The target is an ASCH domain-containing protein from a Candidatus Bathyarchaeota archaeon: MPLFMVKKEAFDSCRFGKRDVDLRAVKPQWKNSKVGDIATIQCGRNLLRKRITKVHRGSLARIFKDVNYKRIFPEASTVFEAVRATRELYPDADEFMAFELEDII

The starting nanobody, numbered sequentially like the target, is: QVQLVETGGGLVQAGGSLRLSCAASGNTFSIASFGWYRQAPGKQRELVAAISRLGSTLYADSVQGRFTISRDNAKNAVYLQMNSLTPEDTAVYFCNAYVRGRGSYGGGEDYWGQGTQVTVSS

Predicted starting complex, target first:
């Protein structure tokens, strides 16, 4: 069950549905996560649980071709801003995973 | 598509209360999240309160404990109860709805009402 630690703005965006895709550089803690898994989004002591409904893996360019960048970075005005934000978080990564998330009813 | 109409604004003295209503039309109310935003002259629009599809709420620090957002899925309405009003609460208040689109590339859409003026006199 993957754990996605995020800052408050991203956590609130997830809670209210604007951020419903989580983008990560490929790392051992996420690389085996699959459709149907329950992901935990965490900010400090606050938790949200979401179901993974789709997994994308590839270069950043491939992911943003297939997934709307605003679902990952709702505050970005262009895909170039989303790319910049991703490169600031992961300056050396070449391969990424994007996890589509839905509310658990 | 969602149409939003705000009502309940007006002039009130400091310390008073108002209740804003947002009527939503369309068939996506139950899957939307909602927010109230406000904009004072010369300032940027700011989030005041939000309520998720499942009823979880969030408030700006400046209104915490004084304002309450709620939703009534049967009436397709969202409310903002505003208590202990101060002149700093004077603004145009906007109802917002967010509805997620279909597919991986389908983004969400924000819908906005026209706004309702709230004026708090000292």
């Amino acid at each position: 069950m993957p754990l996605f630690m995020v800052k408050k703005e991203a956590f609130d965006s997830c809670r209210f549905g604007k951020r419903d895709v989580d983008l990560r550089a490929v790392k051992p803690q996420w690389k085996n996560s699959k459709v149907g898994d329950i992901a935990t989004i965490q900010c400090g002591r606050n938790l949200l649980r979401k179901r993974i409904t789709k997994v994308h893996r590839g270069s950043l360019a491939r992911i943003f071709k297939d997934v709307n960048y605003k679902r990952i970075f709702p505050e970005a005005s262009t895909v170039f801003e989303a790319v910049r934000a991703t490169r600031e978080l992961y300056p050396d990564a070449d391969e990424f995973m994007a996890f589509e998330l839905e509310d658990i009813i | 598509q969602v149409q939003l109409v705000e009502t309940g604004g007006g002039l009130v003295q400091a310390g008073g209360s108002l209740r804003l209503s947002c009527a939503a039309s369309g068939n996506t109310f139950s899957i939307a999240s909602f927010g109230w935003y406000r904009q004072a002259p010369g300032k940027q629009r700011e989030l005041v309160a939000a309520i998720s599809r499942l009823g979880s709420t969030l408030y700006a620090d400046s209104v915490q404990g004084r304002f309450t957002i709620s939703r009534d899925n049967a009436k397709n309405a969202v409310y903002l109860q505003m208590n202990s009003l101060t002149p700093e609460d004077t603004a145009v208040y906007f109802c917002n709805a967010y509805v997620r689109g279909r597919g991986s590339y389908g983004g969400g859409e924000d819908y906005w009402g026209q706004g309702t003026q709230v004026t708090v006199s000292s």

All structures and binding effects here are computational predictions, not measurements.

S56D and R100Y replace binder Ser56, which grazes target Arg15, and binder Arg100, which forms a salt bridge with target Asp20 and lies against the like-charged Arg71. When they are introduced, predicted binding weakens. The variant has no reliable pose, but losing the salt bridge may contribute.

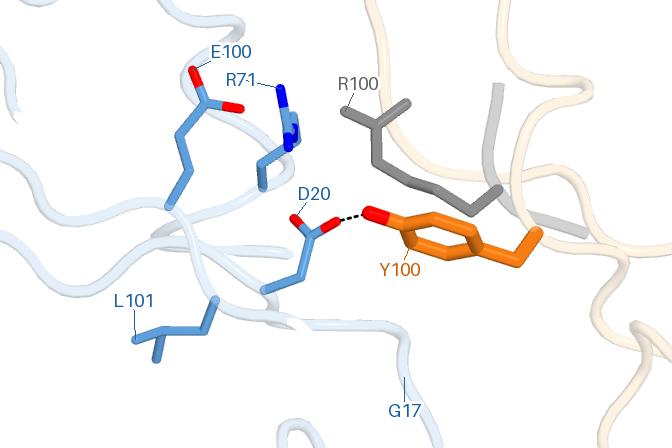
R100Y near target Asp20 and Arg71, with the old side chain gray, the new one orange and target residues blue. Here and below, any dashes link polar atoms that lie close in one sampled model; the text counts only contacts that most of the models share.

Y105N changes a CDR3 tyrosine that rests on target Val67 and Asn68 and hydrogen-bonds to Asn68 through its backbone. This variant is a weaker predicted binder. Its placement is uncertain; the ring's packing may matter in this setting.

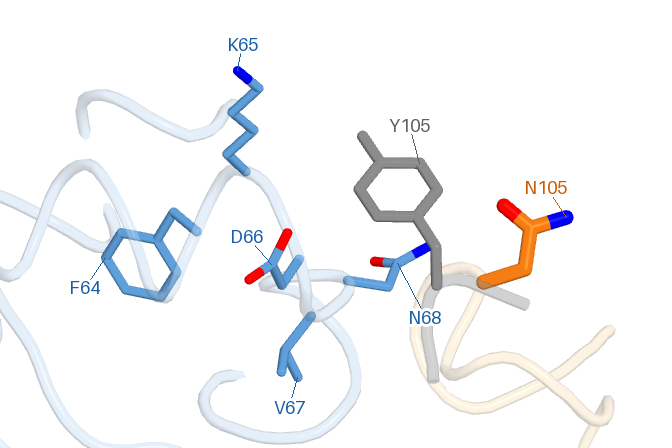
Y105N, overlaid on the earlier pose, near target Val67 and Asn68.

R100S, S104L and G107A alter binder Arg100, Ser104 and Gly107, which brushes target Asn68. Ser104 hydrogen-bonds to target Lys54 and Glu100 with its side chain, and to Asn68 and Arg71 with its backbone. With these present, the modelled hold loosens. No dependable pose emerges, though leucine cannot make the hydroxyl's bonds and serine cannot form a salt bridge.

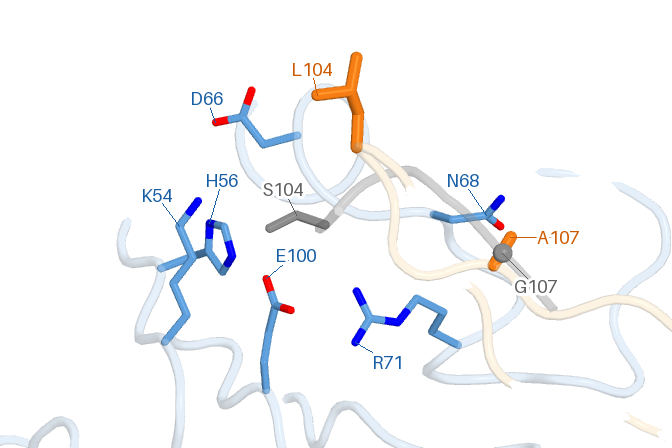
S104L and G107A, overlaid on the earlier pose, near target Lys54, Asn68 and Glu100.

S52M, L54R and S104Y replace binder Ser52, lightly touching target Arg15, binder Leu54, lying against target Asp103, and the hydrogen-bonding Ser104. The takeaway is that predicted binding deteriorates. The geometry is unresolved, but three larger side chains may crowd the interface.

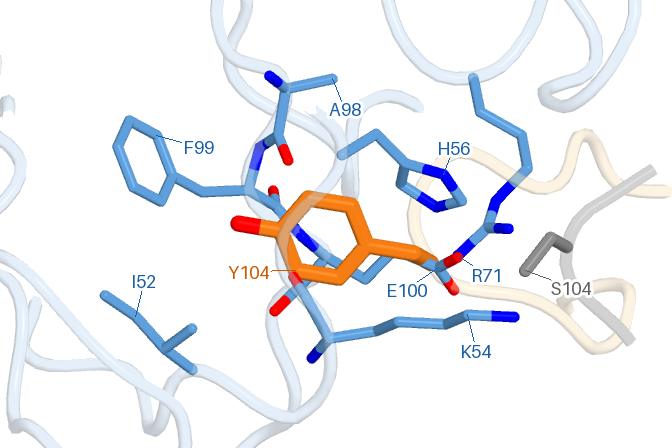
S104Y, overlaid on the earlier pose, near target Lys54 and Glu100.

S104G and Y105V remove the hydroxyl bonded to target Lys54 and Glu100 and the ring resting on Val67. The verdict is reduced binding in the prediction. The pose is doubtful, perhaps because neighboring CDR3 supports go together.

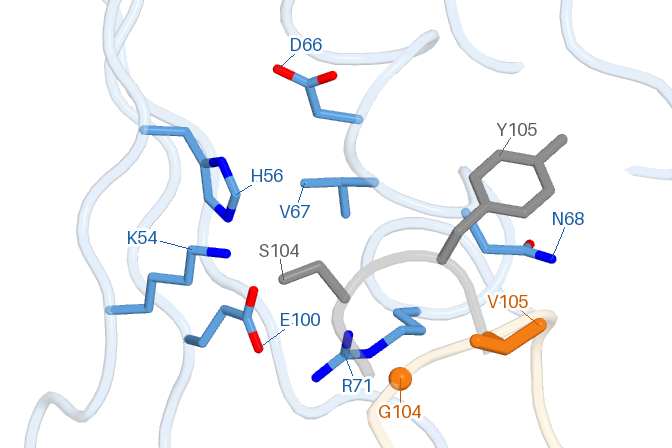
S104G and Y105V near target Lys54, Val67, Asn68 and Glu100.

S52D and S104V change the binder serines beside target Arg15 and bonded to target Lys54 and Glu100. Under this pair, the computed interface becomes weaker, with no trustworthy pose. Aspartate could in principle pair with Arg15, but valine has no polar group to offer.

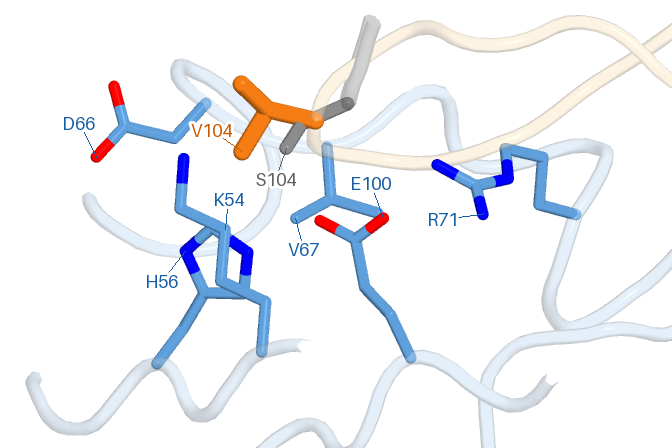
S104V, overlaid on the earlier pose, near target Lys54 and Glu100.

A32R and I51L replace binder Ala32 in CDR1, which has no lasting target contact, and Ile51 in CDR2, which skims target Phe16. When they are introduced, predicted binding improves. Arg32 lies against target Gly17, hydrogen-bonds to its backbone and forms a salt bridge with Asp20. Leu51 still only skims Phe16, and binder Thr57 loses a backbone bond to target Arg15. The long, positive arginine probably explains the gain, although it is not tested alone. Both replacements enter the working design.

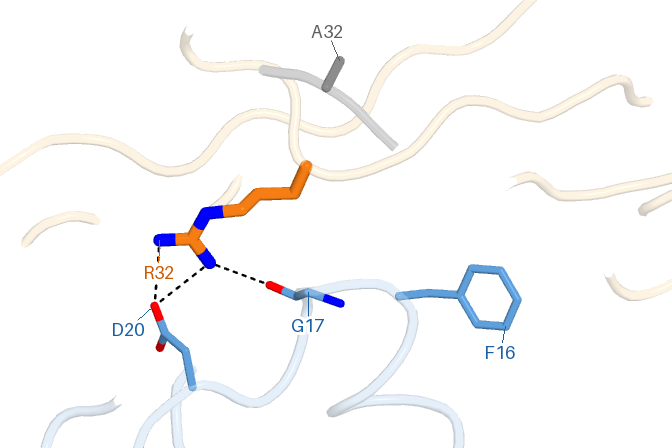
A32R near target Gly17 and Asp20.

S56D, L58P and Y98F alter binder residues that now sit against target Arg15, Phe16 and the Gly17–Lys18 pair, respectively. This variant is expected to bind more weakly than the working design. It cannot be placed reliably; proline may distort the binder's backbone near Phe16.

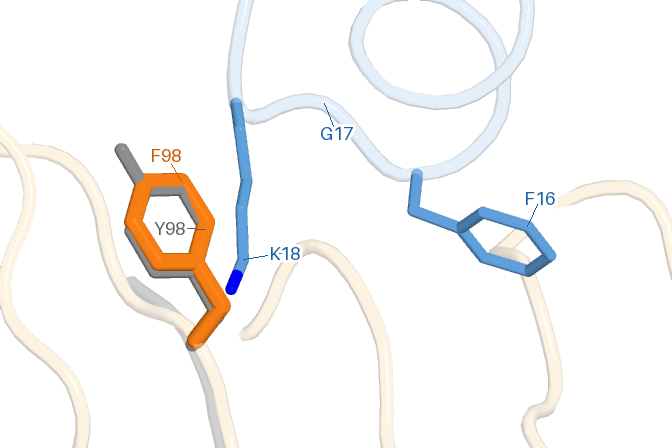
Y98F near target Gly17 and Lys18.

G103E, S104Y and D110R replace binder Gly103, whose backbone bonds to target Arg71, the hydrogen-bonding Ser104, and Asp110, now just brushing target Lys18. With these present, the modelled hold loosens sharply. No clear pose results. Added bulk in the loop and a positive charge near Lys18 are both plausible causes.

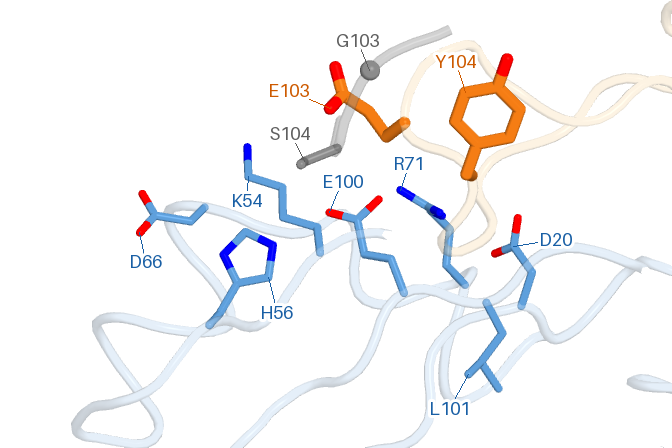
S104Y and G103E, overlaid on the earlier pose, near target Lys54, Arg71 and Glu100.

S52P changes a binder serine now nestled against target Arg15 and Phe16. Here predicted binding deteriorates greatly. The pose is uncertain, but proline restricts the backbone and lacks an amide hydrogen, which may reshape CDR2 where it meets the target's helix.

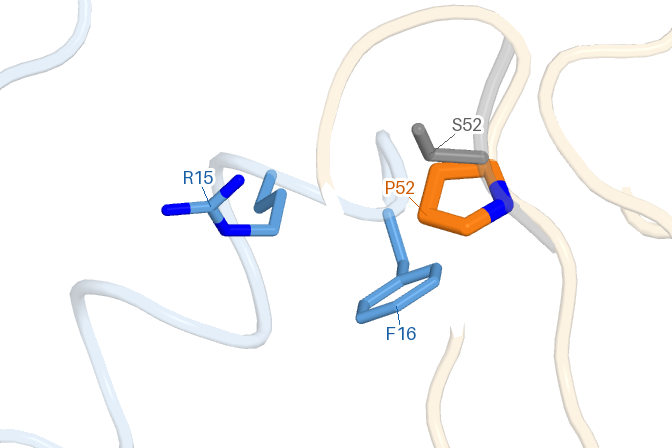
S52P, overlaid on the earlier pose, near target Arg15 and Phe16.

L51F, S52E and S104G enlarge binder Leu51, at the edge of target Phe16, and Ser52, against Arg15 and Phe16, while removing the Ser104 hydroxyl. The verdict is much reduced predicted binding. Without a credible pose, crowding in CDR2 and lost bonds in CDR3 remain competing explanations.

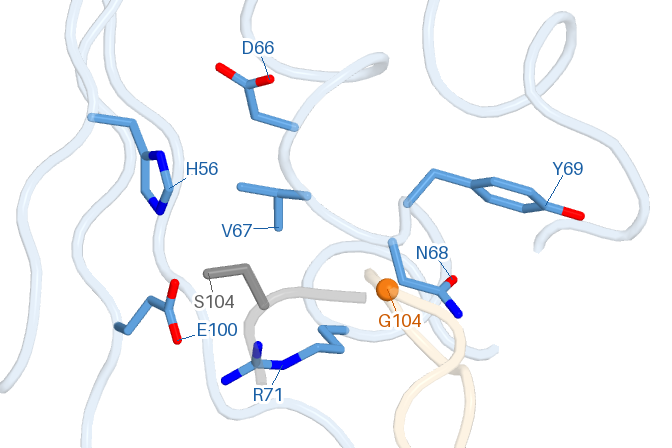
S104G, overlaid on the earlier pose, near target Asn68, Arg71 and Glu100.

S33T, S104D and Y105W replace binder Ser33, which touches target Phe16 and bonds to its backbone, along with Ser104 and Tyr105, beside target Asn68. Under these, the computed interface becomes far weaker. Placement is unreliable, though Asp104 could be repelled by target Glu100, and the other two add bulk.

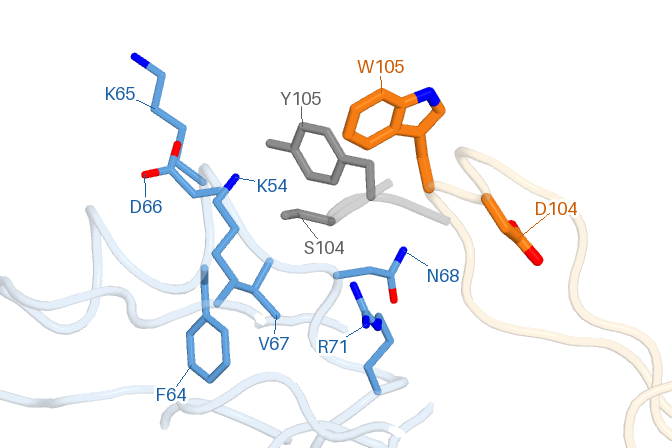
Y105W and S104D near target Lys54, Val67 and Asn68.

Y105N returns, again removing the ring from target Val67 and Asn68, this time in a design carrying Arg32 and Leu51. When it is introduced, predicted binding improves. Asn105 keeps the backbone bond to target Asn68 and adds a side-chain bond to that residue's backbone, which may repay the lost packing. The same replacement hurts the starting design, so its value seems to depend on support elsewhere. It joins the working design.

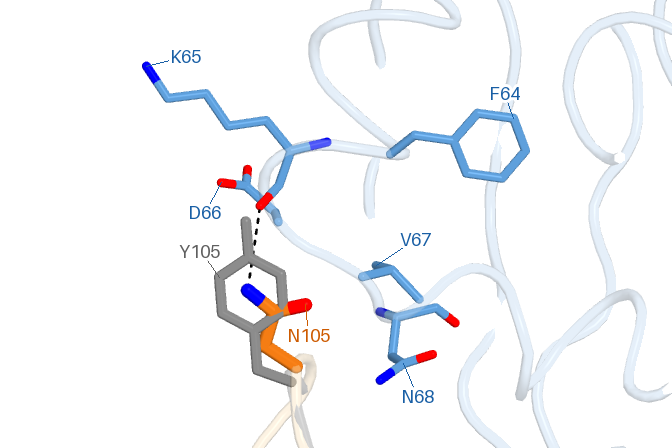
Y105N near target Val67 and Asn68.

R32G, S104G and N105G strip away the binder side chains bonded to target Gly17 and Asp20, to Lys54 and Glu100, and to Asn68. This variant is a far weaker predicted binder. It finds no convincing pose, consistent with losing three polar anchors and making the loops more flexible.

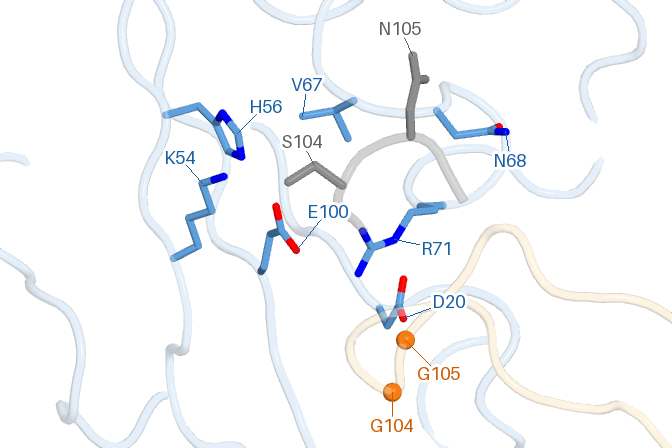
S104G and N105G, overlaid on the earlier pose, near target Lys54, Asn68 and Glu100.

Y98F alone removes the hydroxyl from the binder ring that lies on target Gly17 and Lys18. With it present, the modelled hold loosens markedly and the pose becomes uncertain. The contacts do not explain this, since the hydroxyl has no identified bond to the target.

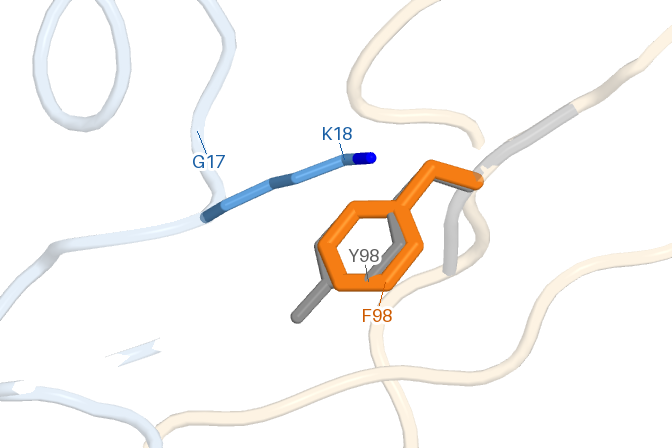
Y98F, overlaid on the earlier pose, near target Gly17 and Lys18.

S56D and Y98F together change the binder serine against target Arg15 and that same ring. Predicted binding holds about steady. Asp56 stays against Arg15 and adds a salt bridge, Phe98 keeps the ring's packing, and binder Gly106 gains a backbone bond to target Asn68. Compared with Y98F alone, S56D recovers the loss, plausibly through charge pairing, but the working design stays as it is.

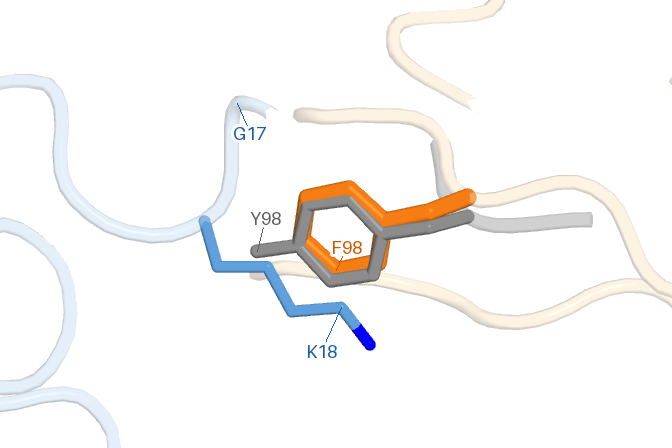
Y98F, from the variant with S56D, near target Gly17 and Lys18.

T28F, L58K and Y98F replace binder Thr28, which has no persistent target contact, Leu58, resting on target Phe16, and Tyr98 over Gly17 and Lys18. The verdict is improved predicted binding. Phe28 makes no stable contact, Lys58 still rests on Phe16, presumably through its hydrocarbon stem, and Phe98 packs as tyrosine does. These contacts do not account for the gain, and no single replacement can be credited. All three are kept.

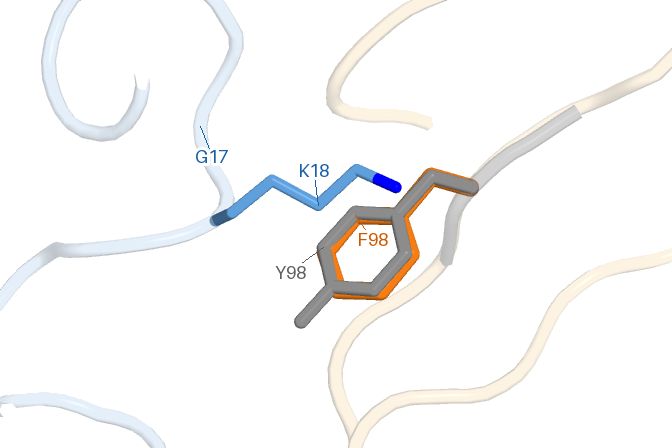
Y98F, from the variant with T28F and L58K, near target Gly17 and Lys18.

This variant is the best overall, carrying T28F, A32R, I51L, L58K, Y98F and Y105N. It is predicted to bind far better than the start, with moderate confidence in the modelled interface: QVQLVETGGGLVQAGGSLRLSCAASGNFFSIRSFGWYRQAPGKQRELVAALSRLGSTKYADSVQGRFTISRDNAKNAVYLQMNSLTPEDTAVYFCNAFVRGRGSNGGGEDYWGQGTQVTVSS

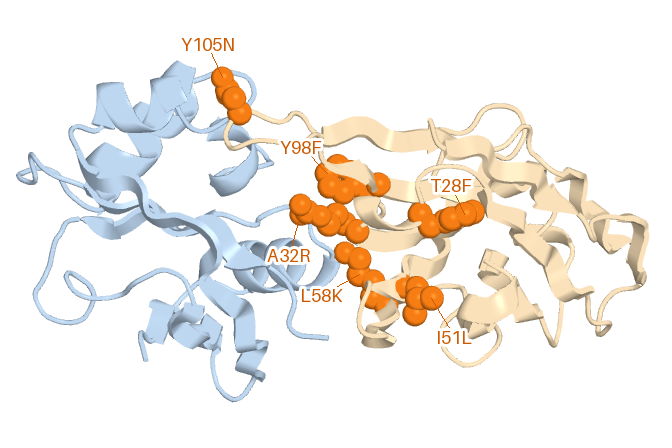
The final complex, with the target pale blue, the binder pale orange and side chains that differ from the start as orange spheres.

The predictions favor a binder that holds two patches of this target. At the first, target Arg15 to Asp20, they favor a long, positive residue at binder position 32 to reach Gly17 and Asp20. Small residues at 33, 50 and 52 and a hydrocarbon stretch at 58 surround target Phe16, while a hydrogen-bonding or acidic residue at 56 suits Arg15. An aromatic ring at 98 covers target Gly17 and Lys18, though phenylalanine fares well there only alongside other replacements. Binder Arg100 also stays, ending with a bond to the backbone of target Lys18.

At the second patch, they favor small, polar CDR3 residues: Ser104 for target Lys54 and Glu100, Asn105 for the Asn68 backbone once Arg32 and Leu51 are present, and glycines at 103 and 106 whose backbones bond to Arg71 and Asn68. They disfavor proline at binder position 52 and combinations that enlarge that residue or remove Arg32 or Arg100. Every variant lacking Ser104 also fares worse, so it is best retained, although it is never replaced on its own.